# Side-chain substitutions in a minibinder against a Pleosporales alpha/beta-hydrolase

The target was an alpha/beta-hydrolase from Pleosporales, or possibly one domain of it: MDSIVAANLAAERSDRVVAAVLIGPVYPSDSAVPIFEKRIQQVEREGMQPMADTVPYAAPAKGASPMARAFIRELLLGQDAAGYCSNCRVIINAKPPAYSKISVPILIVAGEEDNSAPLAGCQQMFDEMGTSEKKLEVMKGVGHWQCVEAFEQVEKLILSFYHEIQ

The starting design was a 72-residue minibinder: RRFKDSDDFDAVLFTDEDGEPKVLFTDEDGDEVVVTLSEFLLYAAAEGSTVVIRVGDKVFVIVHNPNAFIFR

Predicted starting complex, target first:
């Protein structure tokens, strides 16, 4: 489930959702469509190798360790190419969720150096959310692979949020 | 087998007596397993997955999708 689908679920099924945590969520934009279309064509033709060669250096923060970059590479090589492309198509076809209809607690976690899910988009979705029980947390020196780059900080933010909404 | 297909997965989040968040689930062999929330999230994060955890008759949803990479 992408963050777009999770936000729609929180907006439409407040009777079923306690809360949601969105980590590095992308605000949908038409300008991303050509980028993801090219990526789908490349992955369908060449598999995951081109992503594994570029993403570990492009997506994480500039201070990410060599071990983190190596781990990201292995995670990408282990992904099913059709599954990767399916995720890209969700992003291409997305409209902004009805954020204003969200009435459940929301935590948004953003990376300061995340250029794929930049703070401006995270701030925009945060401002649009209808719930008053919302937090936006920005992690310094962290890029787009937030759970690999800063897993302990992410866990701490999720735990704090979980305890606050009890 | 992995903790793949979380939407088919009946996981229950709770806080243990020491205040640590734990996830109780039934593995593919039918055994009940308890792990830390950290351990459970690590596999989901690795695959760009959504974690859907049952809390009573509702769900707690955690989404990490690093495959939403826009800038190279």
């Amino acid at each position: 489930m992408d963050s777009i689908v999770a936000a729609n679920l929180a907006a439409e099924r407040s009777d079923r959702v306690v809360a949601a945590v969105l980590i590095g969520p992308v605000y949908p934009s038409d300008s991303a469509v050509p980028i993801f279309e090219k990526r789908i064509q490349q992955v369908e033709r060449e598999g995951m190798q081109p992503m594994a060669d570029t993403v570990p250096y492009a997506a994480p923060a500039k201070g990410a360790s060599p071990m983190a970059r190596a781990f990201i590479r292995e995670l990408l090589l282990g992904q099913d190419a059709a599954g990767y492309c399916s995720n890209c198509r969700v992003i291409i076809n997305a409209k902004p969720p009805a954020y204003s209809k969200i009435s459940v607690p929301i935590l948004i976690v953003a990376g300061e150096e995340d250029n794929s899910a930049p703070l401006a988009g995270c701030q925009q979705m945060f401002d649009e959310m209808g719930t008053s029980e919302k937090k936006l947390e920005v992690m310094k020196g962290v890029g787009h692979w937030q759970c690999v780059e800063a897993f302990e900080q992410v866990e701490k933010l999720i735990l704090s949020f979980y305890h606050e909404i009890q | 087998r992995r903790f793949k297909d979380s939407d088919d997965f009946d996981a229950v989040l709770f806080t243990d007596e020491d205040g640590e968040p734990k996830v109780l689930f039934t593995d593919e062999d039918g055994d009940e397993v308890v792990v830390t929330l950290s351990e459970f999230l690590l596999y989901a994060a690795a695959e760009g997955s959504t974690v859907v955890i049952r809390v009573g008759d509702k769900v707690f949803v955690i989404v990490h999708n690093p495959n939403a990479f826009i800038f190279r």

The site centred on a target strand and the loop leading into it, from Arg16 to Ile23, with which the binder's fifth strand paired through backbone hydrogen bonds. Beside this pairing, binder Phe60 and Ile62, with Leu37 and Leu41 from the binder's helix, covered a hydrophobic surface that included target Val21, Ile158, Phe161 and Tyr162. The binder's C-terminal loop continued past target His144 and Trp145 toward Arg39 and Ser116.

All structures were computed rather than measured, as was every judgement of whether binding rose, fell or held steady. Each design was made from, and compared with, the best one so far, called the parent.

## Leu41Phe, Val55Gly and Ile70Leu

The design combining Leu41Phe, Val55Gly and Ile70Leu ranked far worse than the start. In the parent, binder Leu41 lay against target Ile158, binder Val55 against target Val18, and binder Ile70 against target Phe36 and Ser116. The variant could not be placed reliably on the target. Glycine may have destabilized the fourth strand, or phenylalanine crowded the helix, but their effects could not be separated.

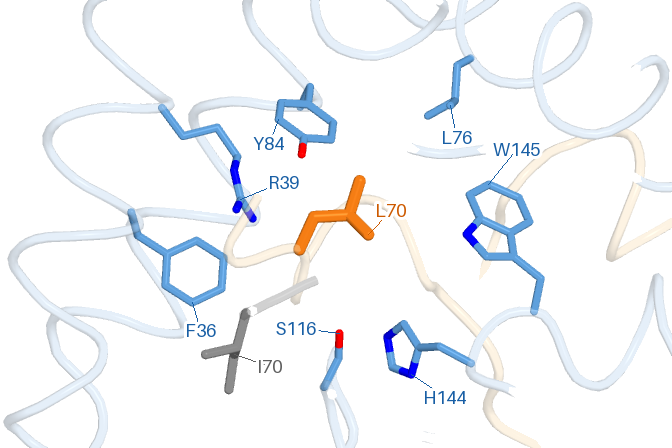
Ile70Leu, with the variant laid onto the parent's pose, showing the old side chain in gray, the new in orange, and target residues including Phe36 and Ser116 in blue. In every panel, a dashed line is a polar contact in that particular model; the description keeps to bonds found in a majority of the models.

## Phe71Asp

Phe71Asp was predicted to improve binding, and this design became the parent. Near the end of the binder's C-terminal loop, phenylalanine had rested on target Asn115, whereas aspartate only grazed target Arg39. Binder Phe60 also gained contact with target Val18. A carboxylate may suit these polar surroundings better than an aromatic ring, although no salt bridge appeared.

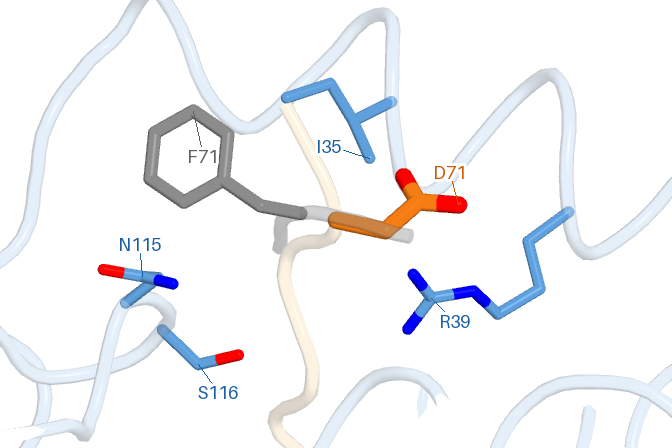
Phe71Asp with target Ile35, Arg39, Asn115 and Ser116.

## Ile62Val, Pro66Thr and Asp71Thr

With Ile62Val, Pro66Thr and Asp71Thr, the design underperformed severely in silico. The shorter valine on the pairing strand still reached target Val21 but no longer Ile158. In the loop, Thr66 stayed against target Trp145 but lost the backbone hydrogen bond to target His144, while Thr71 removed the newly acquired charge. Any of these losses could have contributed.

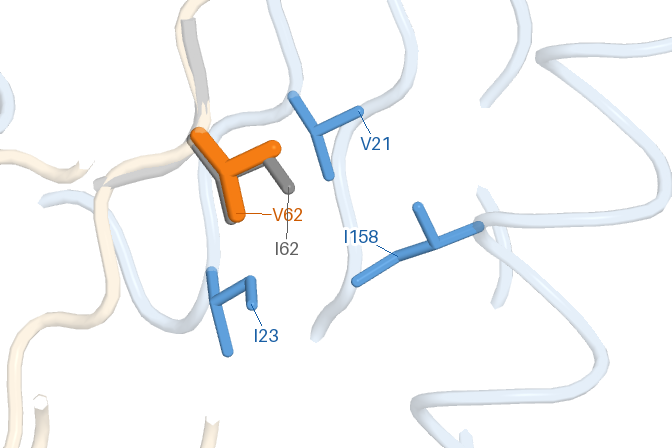
Ile62Val with target Val21, Ile23 and Ile158.

## Arg1Gln, Lys4Ile and Ile62Leu

Together, Arg1Gln, Lys4Ile and Ile62Leu were predicted to be strongly deleterious. Binder position 1 remained without a lasting contact, and Ile4 picked up target Leu9 and Arg16. Leu62 kept target Ile158 but exchanged Val21 for Ile23. Leucine matches isoleucine in size but branches differently, so shape may matter here, though the N-terminal substitutions could also have been responsible.

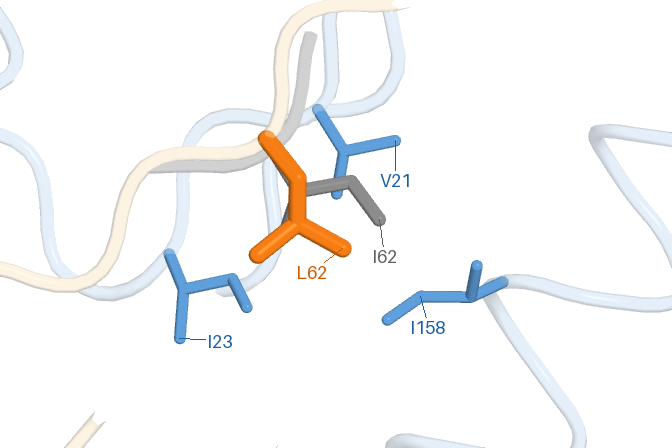
Ile62Leu with target Val21, Ile23 and Ile158.

## Leu41Met, Phe60Leu and Ile62His

The Leu41Met, Phe60Leu and Ile62His design ranked far below the parent, and its position on the target was uncertain. All three original side chains had converged on target Ile158, with Phe60 also spanning target Val21, Phe161 and Tyr162. Replacing that ring with a smaller side chain and putting a polar histidine beside it plausibly disrupted the hydrophobic centre of the interface.

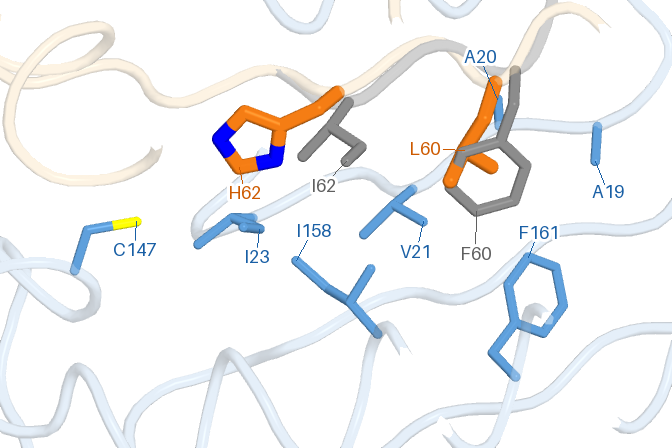
Phe60Leu and Ile62His with target residues including Ala19, Val21, Ile158 and Phe161.

## Thr50Glu, His64Arg and Arg72Trp

Thr50Glu, His64Arg and Arg72Trp, all in binder loops, were predicted to impair binding greatly. The binder shifted on the target, and position 50 lost its contact with target Met1. Arg64 retained target Ile23 and Cys147 but lacked the histidine's hydrogen bonds to target Gln146 and the His144 backbone. Trp72 merely brushed target Asn115 and Ser116, apparently offering little in return.

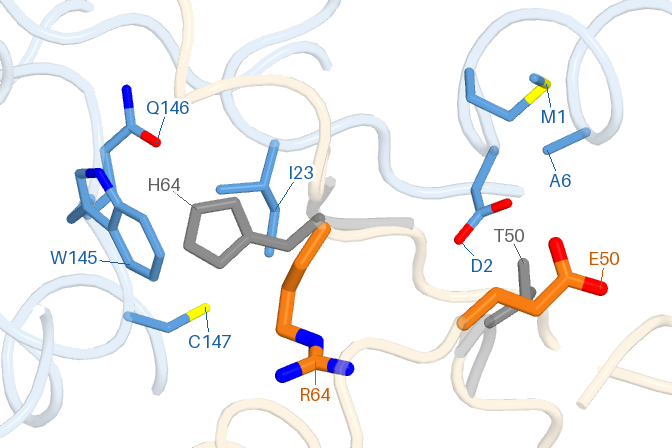
His64Arg and Thr50Glu with target residues including Met1, Ile23, Gln146 and Cys147.

## Pro66Asn beside His64 and Asn65

Pro66Asn alone ranked far worse than the parent. Asparagine remained against target Trp145, but the backbone hydrogen bond to target His144 passed to binder Asn65, and binder His64 lost contact with Trp145. The Thr66 design had rearranged in much the same way. Proline restricts backbone rotation, and it may have held this version of the loop in a favourable conformation.

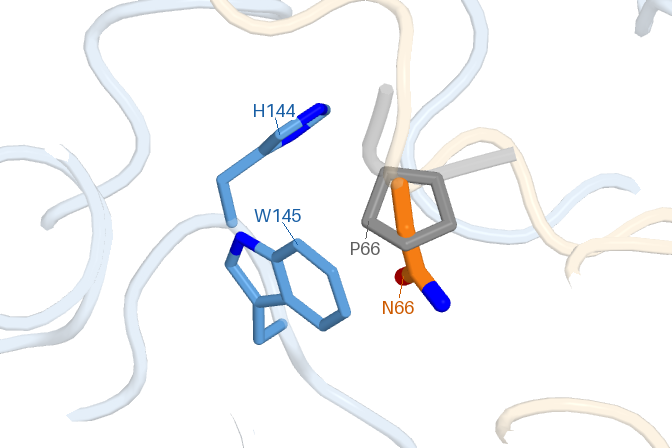
Pro66Asn with target His144 and Trp145.

## Pro66Gly, Ala68Pro and Phe69His

A design carrying Pro66Gly, Ala68Pro and Phe69His underperformed by a wide margin in silico. These loop positions lost their backbone hydrogen bonds to target His144 and Arg39, and His69 abandoned the phenylalanine's contacts with target Val55, Ala58 and Ala59. Only glancing contacts remained at the substituted sites, perhaps because adding a flexible glycine and moving the proline had reshaped the loop.

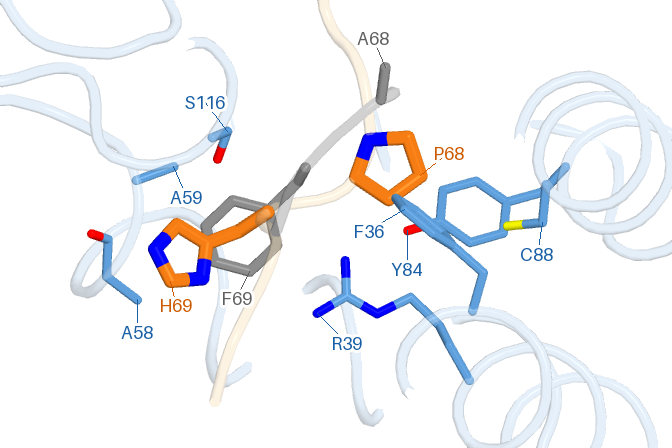
Phe69His and Ala68Pro with target residues including Phe36, Arg39, Ala58 and Ser116.

## Lys4Arg, Phe60Trp and Ile62Val

The combination of Lys4Arg, Phe60Trp and Ile62Val ranked worse than the parent. Binder Arg4, like the lysine, made no persistent contact. Trp60 preserved most of the phenylalanine's hydrophobic partners, but neither it nor Val62 reached target Ile158. Losing the strand's contact with that residue was a plausible cause.

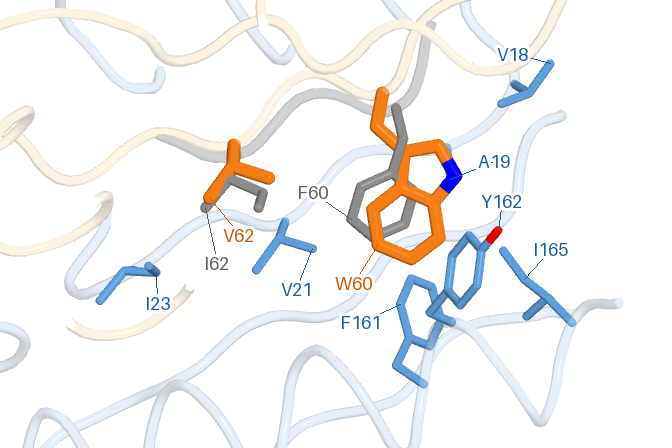
Phe60Trp and Ile62Val with target residues including Val18, Val21, Phe161 and Tyr162.

## Val59Glu, His64Pro and Asn65Ser

The design with Val59Glu, His64Pro and Asn65Ser outperformed the parent in silico, and all three substitutions were carried forward. Glu59 kept the strand's backbone hydrogen bonds to target Arg16 and Val18 and added a salt bridge to Arg16. Pro64 and Ser65 touched the target only lightly, giving up hydrogen bonds to its His144, Gln146 and Asp2. The charge pair was the most evident gain, but it was never tested alone, and proline might also have helped by stiffening the loop.

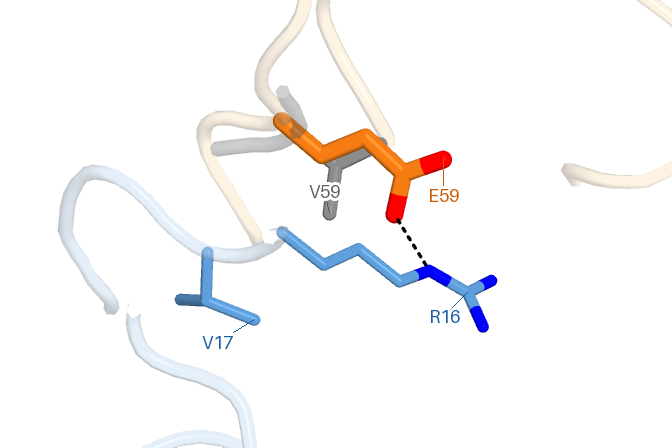
Val59Glu with target Arg16 and Val17.

## Ser38Gly

Ser38Gly was predicted to be neutral and was not retained. This helix position lost its hydrogen bonds to target Glu155 and most of its contact with target Phe151. However, the backbone of binder Leu37 now bonded to Glu155, and binder Leu42 reached Phe151, which may have compensated.

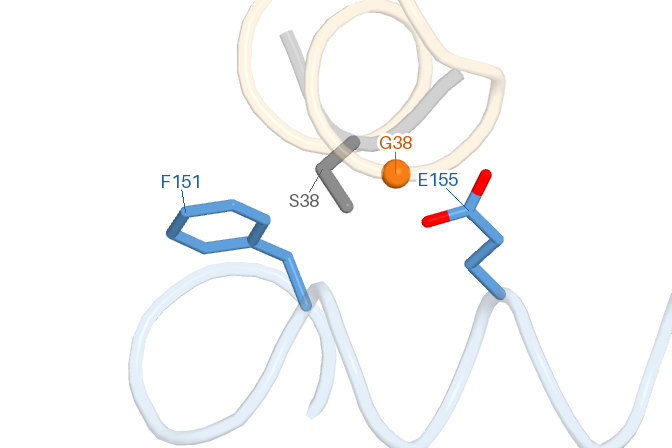
Ser38Gly with target Phe151 and Glu155.

## Phe60Leu, Pro64Val and Ser65Phe

A large loss of binding was predicted for Phe60Leu, Pro64Val and Ser65Phe. Of the broad hydrophobic surface that Phe60 had covered, leucine retained only target Ala19. Val64 met target Cys147, while Phe65 just skimmed target Ile23 and His144. The missing ring at position 60 was the likeliest explanation, although the loop substitutions may have contributed.

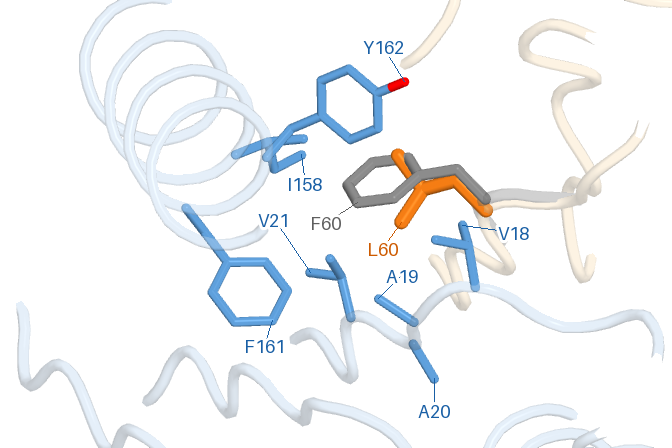
Phe60Leu with target residues including Ala19, Val21, Ile158, Phe161 and Tyr162.

## Pro21Asp, Lys58Asp and Val63Leu

Introducing Pro21Asp, Lys58Asp and Val63Leu gave a design that ranked far worse. Asp21, on the binder's second strand, gained a hydrogen bond to target His163. Both ends of the pairing strand lost contacts, however: Asp58 no longer engaged target Ser14, Asp15 or Arg16, and Leu63 lost the backbone hydrogen bond to target Ile23. The new carboxylates may also have been poorly suited to positions near target Glu155 and Asp15.

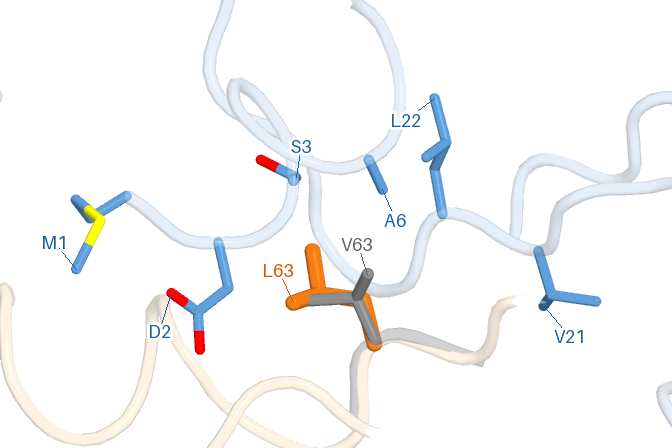
Val63Leu with target residues including Asp2, Ser3, Val21 and Leu22.

## Pro66Asn beside Pro64 and Ser65

In the newer parent, Pro66Asn ranked about the same and was not adopted. Proline had rested against target His144, whereas Asn66 formed a backbone hydrogen bond to it and also bonded to target Asp2. Binder Ser65 extended the backbone pairing at target Ile23. The contrast with the earlier Pro66Asn design suggested that context mattered, with Pro64 perhaps now supplying the loop's rigidity.

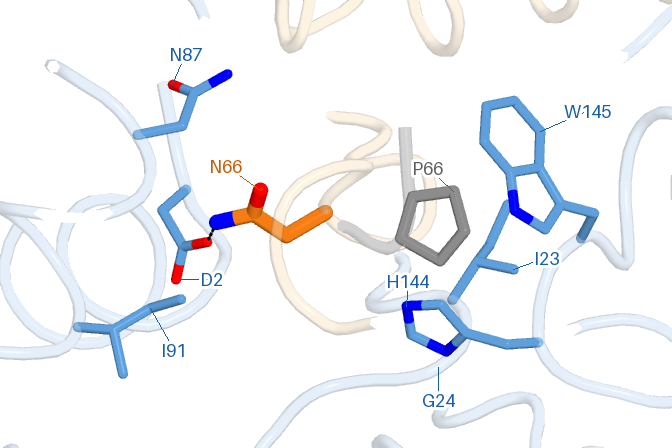
Pro66Asn with target residues including Asp2, Ile23, Gly24 and His144.

## Val63Lys

On its own, Val63Lys was predicted to be strongly deleterious. Lysine preserved the backbone pairing with target Val21 and Ile23 and even formed a salt bridge with target Asp2, but binder Thr50 lost both its hydrogen bond and its packing with target Met1. A long, charged side chain may have crowded the target's N-terminus, where the compact, strand-favouring valine had fitted.

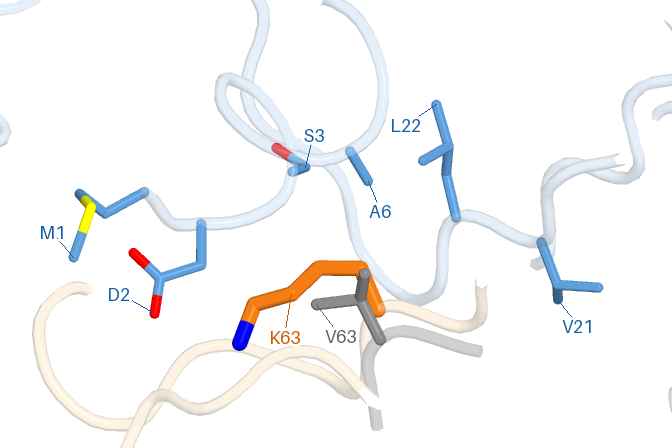
Val63Lys with target residues including Met1, Asp2, Ser3 and Ala6.

## Ile70Leu

Ile70Leu performed on a par with the parent in silico and was not kept. This loop residue gave up contact with target Phe36 for a marginal one with target Arg39, suggesting that its packing contributed little in this parent.

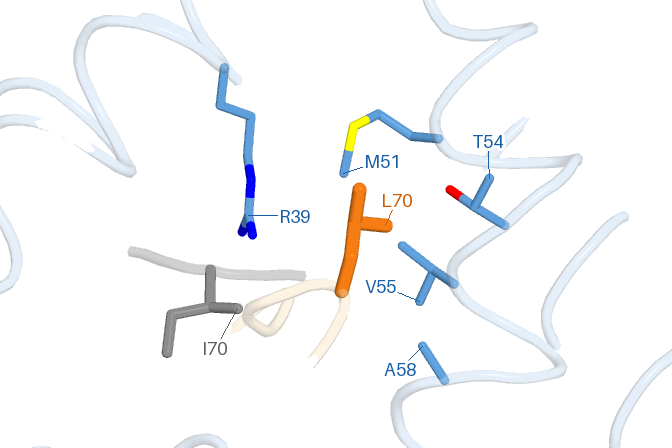
Ile70Leu, with the parent laid onto the new pose, among target residues including Arg39, Met51 and Val55.

## Leu42Val, Val63Lys and Phe69Arg

The Leu42Val, Val63Lys and Phe69Arg design ranked far worse than the parent. Val42 preserved the helix's contacts with target Phe71 and Val148, while binder position 69 moved from target Ile91 to Asn87. Binder Thr50 again separated from target Met1. Since Val63Lys alone had produced that separation and a large drop, it may have been sufficient here too.

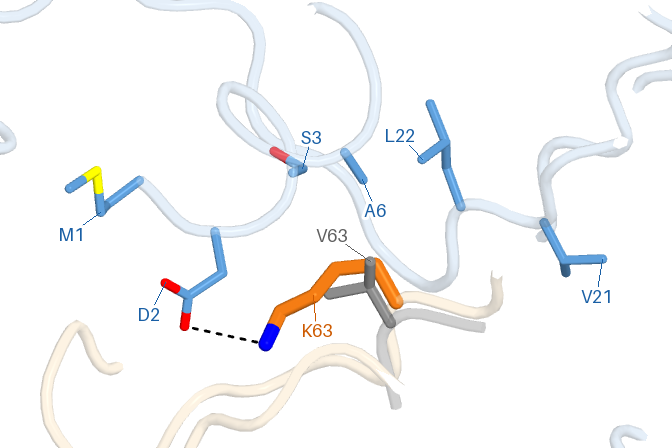
Val63Lys with target residues including Met1, Asp2, Val21 and Leu22.

## Arg2His, Ala45Val and Pro66Asn

Arg2His, Ala45Val and Pro66Asn were together predicted to be beneficial and were retained. Binder position 2 had no stable contact before or after. On the helix, Val45 reached target Trp145 and Cys147, where alanine had made no lasting contact. Asn66 again hydrogen-bonded to target Asp2 and His144, and binder Ser65 bonded to the backbones of target Ile23 and His144. Because Pro66Asn alone had been neutral in this parent, the added hydrophobic packing of Val45 was the most plausible source of the gain, though it was not isolated.

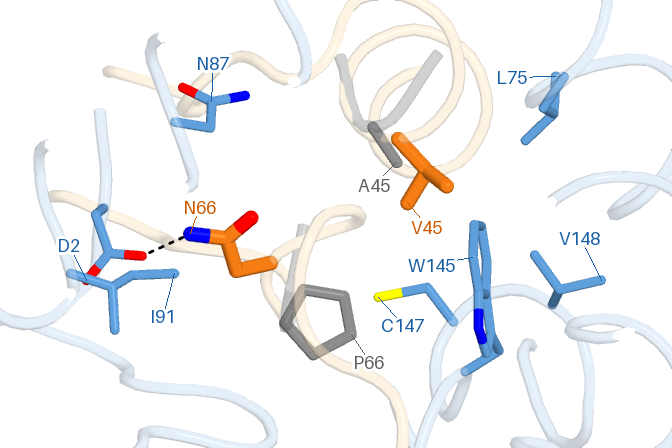
Pro66Asn and Ala45Val with target residues including Asp2, Trp145 and Cys147.

## The final design and what the target favoured

The best design carried Arg2His, Ala45Val, Val59Glu, His64Pro, Asn65Ser, Pro66Asn and Phe71Asp: RHFKDSDDFDAVLFTDEDGEPKVLFTDEDGDEVVVTLSEFLLYAVAEGSTVVIRVGDKEFVIVPSNNAFIDR

It ranked far better than the start, and its interface was predicted with confidence.

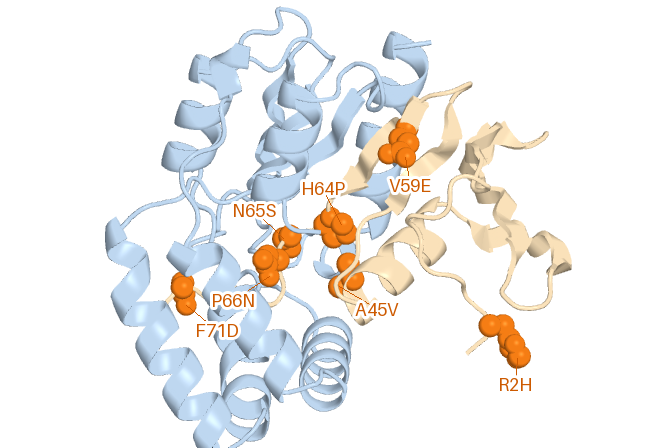
The final complex, with the target in pale blue, the binder in pale orange, and side chains differing from the start as orange spheres.

The predictions favoured a binder whose residues 58 to 63 ran along target Arg16 to Ile23 as a paired strand. That strand did best with phenylalanine at 60 and isoleucine at 62, both bridging target Val21 and Ile158, and a compact valine at 63. Every design altering one of these ranked worse, although only position 63 was tested alone. Around this core, the preferred design placed glutamate at binder position 59 opposite target Arg16, a small branched hydrophobe at 45 against target Trp145 and Cys147, and aspartate rather than phenylalanine at binder position 71. Binder positions 38 and 70 tolerated glycine and leucine, respectively.

The predictions disfavoured designs that lost the strand's contact with target Ile158, enlarged binder position 63, or separated binder Thr50 from target Met1, even when a salt bridge was gained. In the binder's C-terminal loop they favoured keeping a proline at either 64 or 66, with a hydrogen-bonding asparagine at 66 tolerated only in designs that also carried Pro64 and Ser65.